# Substitutions in a nanobody designed against a HicA toxin

The target, a bacterial HicA-family addiction module toxin: MSQRLPALNAREVERALAALGFEFHHQEGSHAVYKRAMDGKRIVVAKHGARSIPRGTLRAIIRQTGAPVEEFIANAR

The starting nanobody: QVQLVESGGGLVQAGGSLRLSCAASGFSFSKGNSRWYRQAPGKEREWVAAIQSSSGKTYYADSVKGRFTISRDNAKNTVYLQMNSLKPEDTAVYYCNVWKLLNPYRGESYWGQGTQVTVSA

Predicted structure:
Amino acid sequence: MSQRLPALNAREVERALAALGFEFHHQEGSHAVYKRAMDGKRIVVAKHGARSIPRGTLRAIIRQTGAPVEEFIANAR
Amino acid sequence: QVQLVESGGGLVQAGGSLRLSCAASGFSFSKGNSRWYRQAPGKEREWVAAIQSSSGKTYYADSVKGRFTISRDNAKNTVYLQMNSLKPEDTAVYYCNVWKLLNPYRGESYWGQGTQVTVSA
């Protein structure tokens, strides 16, 4: 699964999070905090401008959503 | 106001095929992403397939890859799920879902009522 992980920037990650039911909650410095009301899950996205999110960070974010990687990727674009 | 109507469900023997349809009003499939989910009795709803509005690119859960095909017809504002080589494990209520961004930080999604698919051994 890790070998199929594309490069995604913060905007694409935020789009996928929105598609999975997360909403922006607040900004903490360089970090945007997202929450999903249904299950109370909390995800933090560090701002990187237009640069891709490091692959390890992206994998952790996807794992925290509970969604299959392919579902997450389908919603990022 | 967005409305989704699924159709095409039914009873079919294992190995058979069904084609599900999801017709939308108040939402254009060319402007937002479409998804199929399913839920079997006693189980959590699971994602099945998606088609991206911008690229038309399709994605599938591992359990259906190679057997199911999602497609869309923008002129009819309809999304399809072609289900081939059906197995009893595919028995579930199938739901069409669409979503769109309201702003960069929040999306909205809409669900149909679902259509029952039953696959007998």

The site spanned target helices and a neighboring patch of strands. Nanobody residues Arg35, Trp99 and Leu101 met the helix bearing target Arg15 and Ala19, while Tyr37, Trp47, Gln52 and Tyr59 faced target Glu70 through Arg77. From the CDR3 loop, Tyr105 and Arg106 reached the strands. Numbering is sequential, not by an antibody scheme.

Every structure and outcome here was computed, not measured. Each candidate was made from and compared with the best design so far, called the reference, and all substitutions were in the nanobody.

## Tyr59 to Trp

Tyr59, in CDR2, rested against target Glu70, Ile73 and Ala74. With Trp there, the candidate scored far below the reference. No reliable binding pose emerged, perhaps because the larger ring fitted this helix poorly.

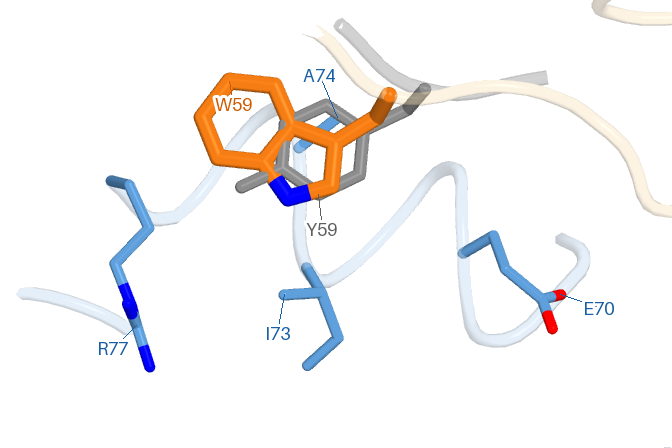
Tyr59 to Trp, with the old side chain gray, the new one orange, and target Glu70, Ile73, Ala74 and Arg77 blue. In every panel, a dashed line is a polar contact in that particular model; only those that persist from model to model count as bonds in the text.

## Tyr105 to Arg

Tyr105 lay against target Phe24 and Tyr34, sharing a backbone hydrogen bond with Phe24. Arg was predicted to be helpful, and this candidate became the reference. Of those contacts it kept only the packing on Phe24, but it added a salt bridge to target Glu14. That charge pair probably outweighed both the losses and the nearby positive charge of target Lys47.

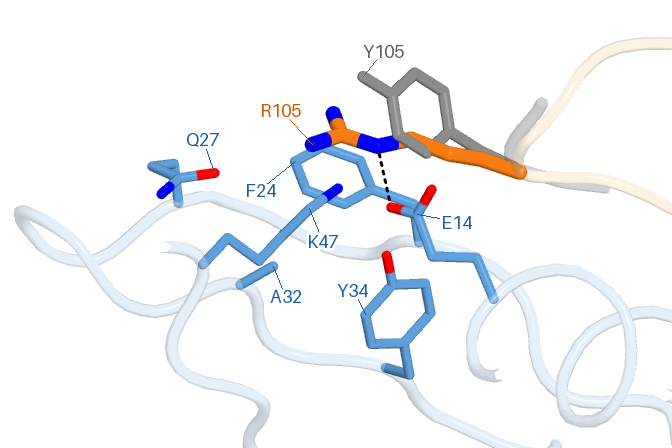
Tyr105 to Arg, beside target Glu14, Phe24, Tyr34 and Lys47.

## Tyr59 to Ser

In the new reference, Tyr59 touched target Glu70 and Ala74. Substituting Ser was predicted to be very harmful. The nanobody could not be placed with confidence, suggesting that a small hydroxyl side chain could not replace the ring's packing.

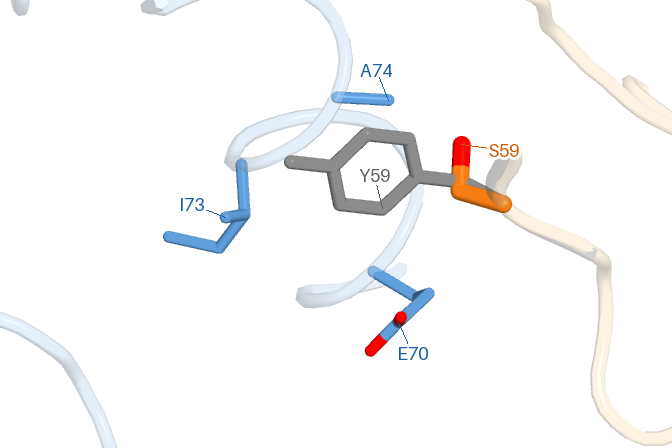
Tyr59 to Ser, overlaid on the reference pose near target Glu70, Ile73 and Ala74.

## Arg105 to Leu

Arg105 paired with target Glu14 and leaned on Phe24. The Leu candidate scored far below the reference. Leu still reached Phe24 but could not form the salt bridge, a likely cause of the drop. Among other shifts, nanobody Trp99 lost its hold on target Asn75.

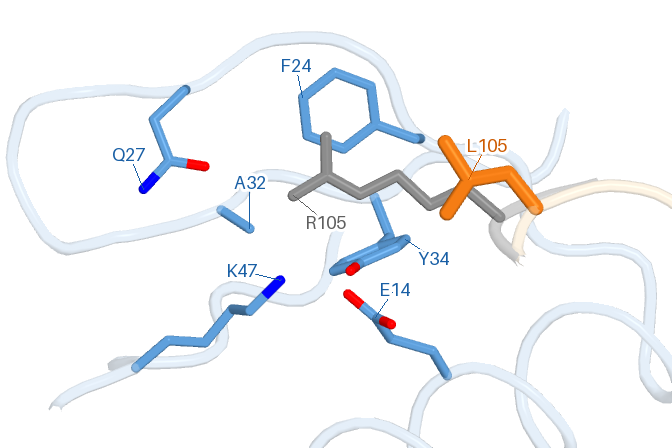
Arg105 to Leu, with target Glu14, Phe24 and Lys47.

## Asn33 to Tyr

Asn33, in CDR1, only grazed target Arg15. Tyr was predicted to be strongly harmful, leaving no dependable pose. So faint a contact does not explain the result, though Asn may have helped shape its loop.

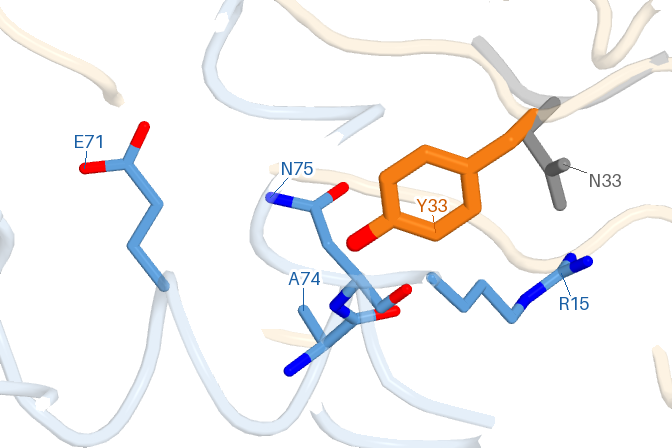
Asn33 to Tyr, overlaid on the reference pose near target Arg15, Glu71, Ala74 and Asn75.

## Tyr59 to Val

Val replaced the Tyr59 ring that covered target Glu70 and Ala74. This candidate scored far below the reference, and its placement was uncertain. Val is hydrophobic, but its short, branched shape was probably a poor substitute for a flat ring.

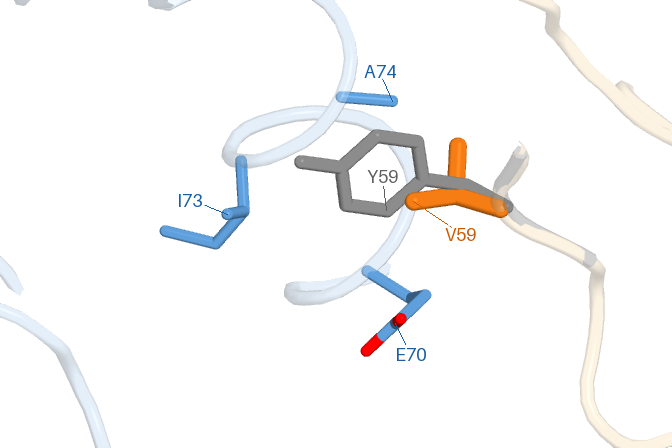
Tyr59 to Val, superimposed on the reference pose beside target Glu70, Ile73 and Ala74.

## Arg106 to Val

Arg106 lay along target Glu23 and formed a salt bridge with it. The change to Val was predicted to be very harmful. Val made no lasting target contact, nanobody Arg105 lost its bridge to target Glu14, and nanobody Trp99 left target Asn75. The damage may therefore have come from a wider disturbance of CDR3.

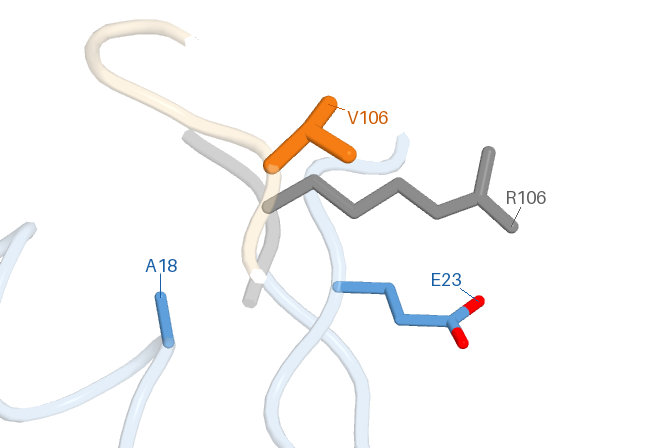
Arg106 to Val, near target Ala18 and Glu23.

## Arg35 to Lys

Arg35, in CDR1, hydrogen-bonded to target Asn75 and the backbone of target Ala19. With Lys, the candidate scored far below the reference. The charge and the Asn75 bond survived, but the Ala19 bond did not, and nanobody Trp99 also lost contact with Asn75. Arg's broad guanidinium group probably linked the two helices in a way that a single amine could not.

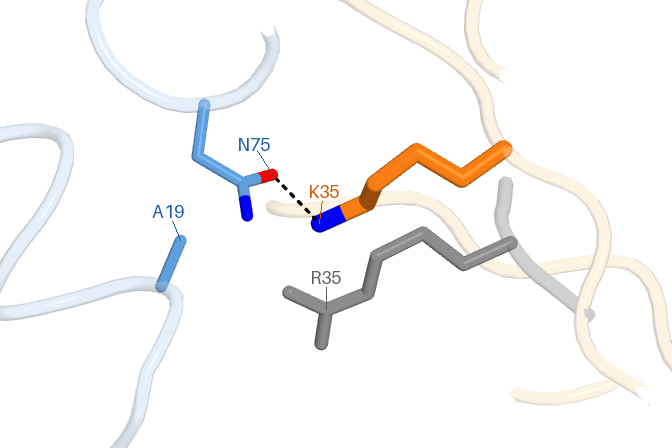
Arg35 to Lys, with target Ala19 and Asn75.

## Gly107 to Ala

Gly107, in CDR3, hardly reached target Ala18. The Ala candidate scored above the reference and replaced it, carrying Arg105 forward too. The added methyl group settled against Ala18, a good nonpolar match. Because Ala is less flexible than Gly, it may also have steadied the loop.

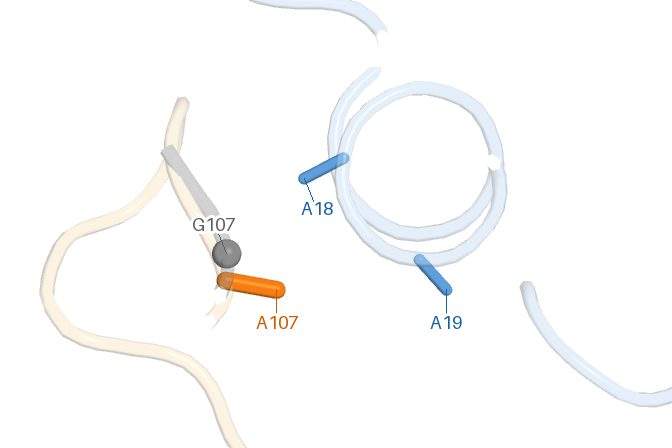
Gly107 to Ala, beside target Ala18 and Ala19.

## Asn33 to Ser

Asn33 still just brushed target Arg15. Ser was predicted to be very harmful. It held no consistent target contact, although nanobody Lys65 gained a salt bridge to target Glu70. With both larger and smaller replacements faring badly, a structural role for Asn seemed plausible, but the contacts did not establish one.

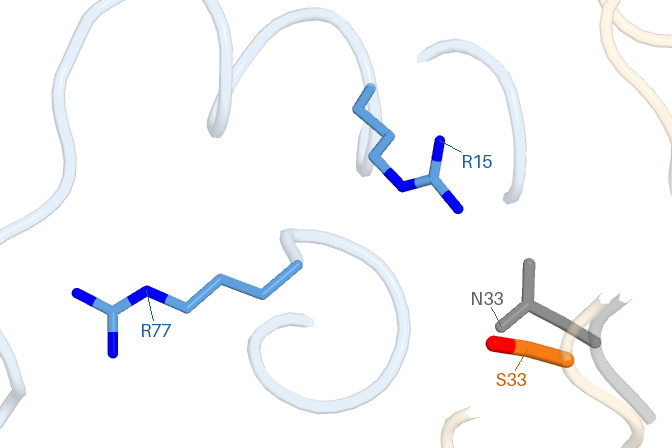
Asn33 to Ser, with target Arg15 and Arg77.

## Tyr59 to Pro

In this reference, Tyr59 touched only target Ala74. Pro scored far below it and gave no trustworthy pose. Besides removing the aromatic ring, Pro may have distorted the local backbone.

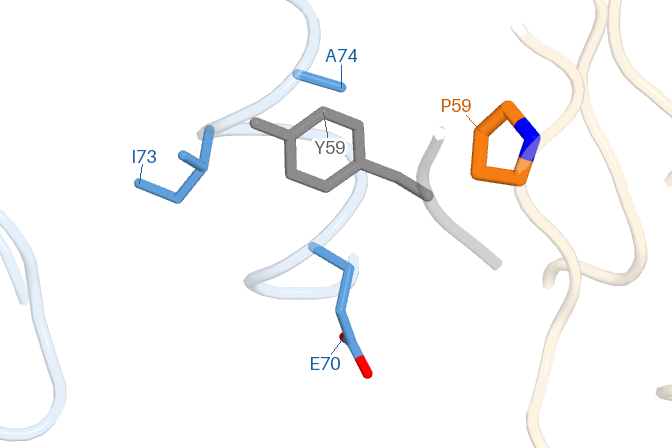
Tyr59 to Pro, overlaid on the reference pose near target Glu70, Ile73 and Ala74.

## Gln52 to Leu

Gln52, in CDR2, hydrogen-bonded to the backbone of target Ala74 and rested on target Arg77. Leu was predicted to be harmless but no improvement, so the reference stood. It kept the Arg77 contact without the hydrogen bond, and nanobody Trp99 lost its bond to target Asn75. Packing apparently mattered more than polarity here.

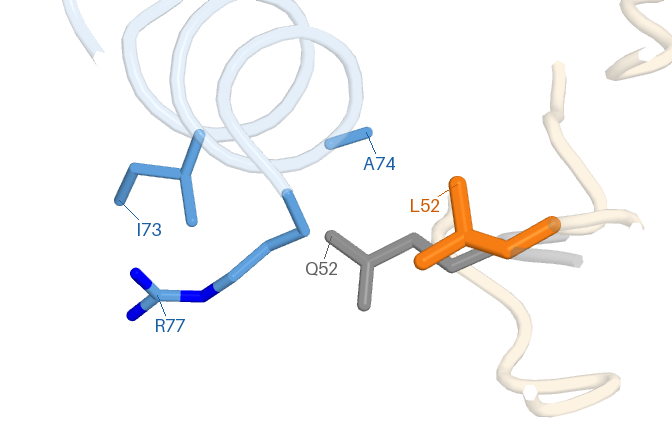
Gln52 to Leu, beside target Ile73, Ala74 and Arg77.

## Arg105 to Leu, with Ala107 present

Arg105 still engaged target Glu14 and Phe24. Replacing it with Leu gave a candidate that scored below the reference. Leu touched both residues but offered no charge to pair with Glu14. The penalty was milder than before, yet again pointed to the salt bridge.

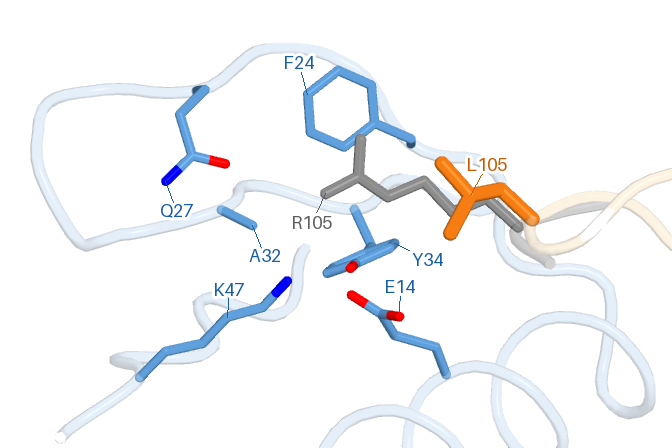
Arg105 to Leu, among target Glu14, Phe24, Tyr34 and Lys47.

## Arg35 to Tyr

Arg35 continued to link target Ala19 and Asn75. Tyr was predicted to be highly harmful, and no convincing pose was found. A rigid, neutral ring probably could not reproduce the two hydrogen bonds.

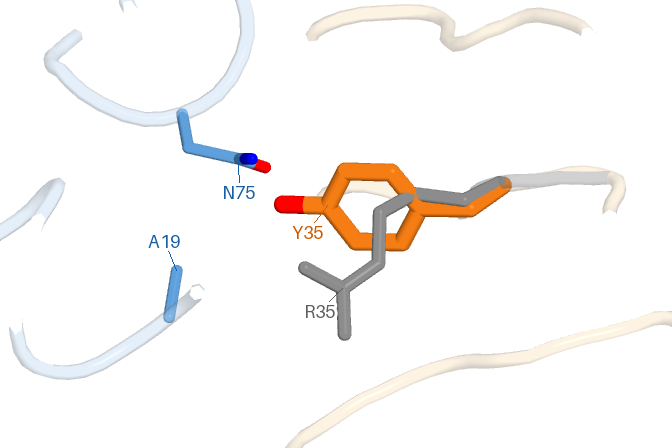
Arg35 to Tyr, superimposed on the reference pose with target Ala19 and Asn75.

## Tyr59 to Trp, with Arg105 and Ala107 present

Tyr59 sat against target Ala74. The Trp candidate scored below the reference, though this time it had a defined pose. Trp touched target Ala74 and Arg77, while nanobody Gln52 moved its hydrogen bond from the backbone of Ala74 to that of Arg77. The larger ring seemed to fit only by rearranging its surroundings.

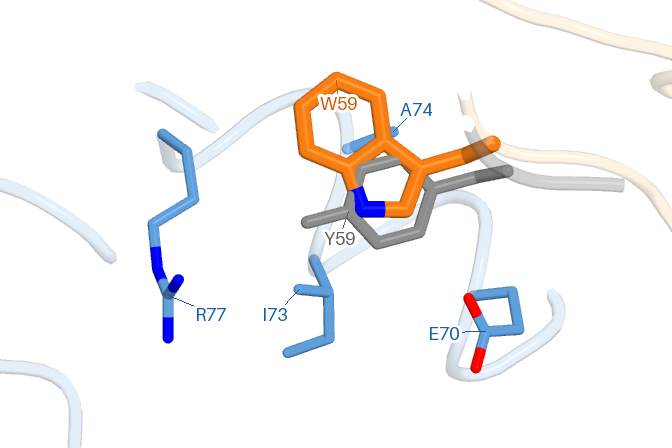
Tyr59 to Trp, near target Glu70, Ile73, Ala74 and Arg77.

## Arg106 to Gln

Arg106 formed a salt bridge with target Glu23. The Gln candidate scored about level with the reference and was not kept. Gln gave up the bridge and only skimmed target Ala18, so that charge pair appeared dispensable. Val's earlier penalty may have reflected its branched shape, although it was tested without Ala107.

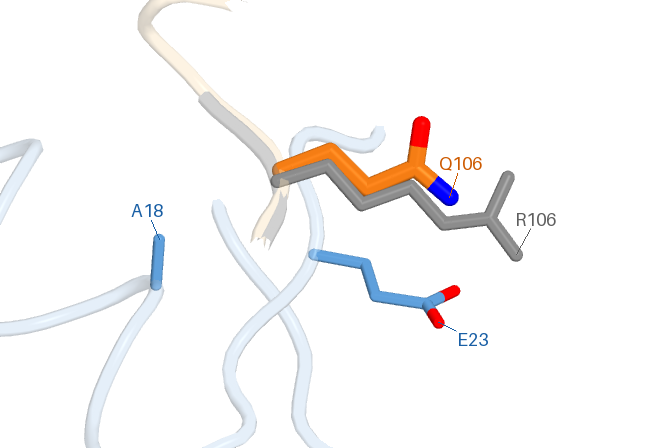
Arg106 to Gln, with target Ala18 and Glu23.

## The final design: Tyr105 to Arg and Gly107 to Ala

The best design combined these two substitutions, scored far above the start and had a confidently predicted interface.

Its sequence: QVQLVESGGGLVQAGGSLRLSCAASGFSFSKGNSRWYRQAPGKEREWVAAIQSSSGKTYYADSVKGRFTISRDNAKNTVYLQMNSLKPEDTAVYYCNVWKLLNPRRAESYWGQGTQVTVSA

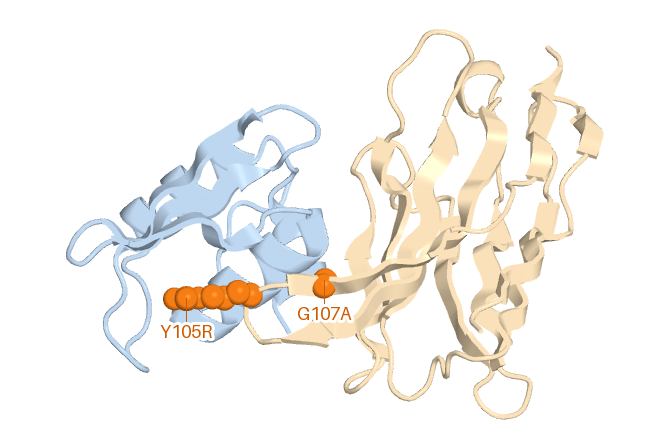
The final complex, with the target pale blue, the nanobody pale orange, and its Arg105 and Ala107 side chains as orange spheres.

## What this target wants

The predictions favored Arg at nanobody position 35 to link target Ala19 and Asn75, Arg at 105 to pair with target Glu14 while covering Phe24, and Ala at 107 against target Ala18. Tyr at 59, on target Ala74, beat every alternative tried, as did Asn at 33 for less clear reasons. Nanobody Trp47 and Trp99 supplied further packing but were never varied.

There was room for Leu at 52 and Gln at 106. The predictions argued against Val at 106, Leu at 105, resizing the side chains at 33 or 59, and assuming that Lys can stand in for Arg at 35.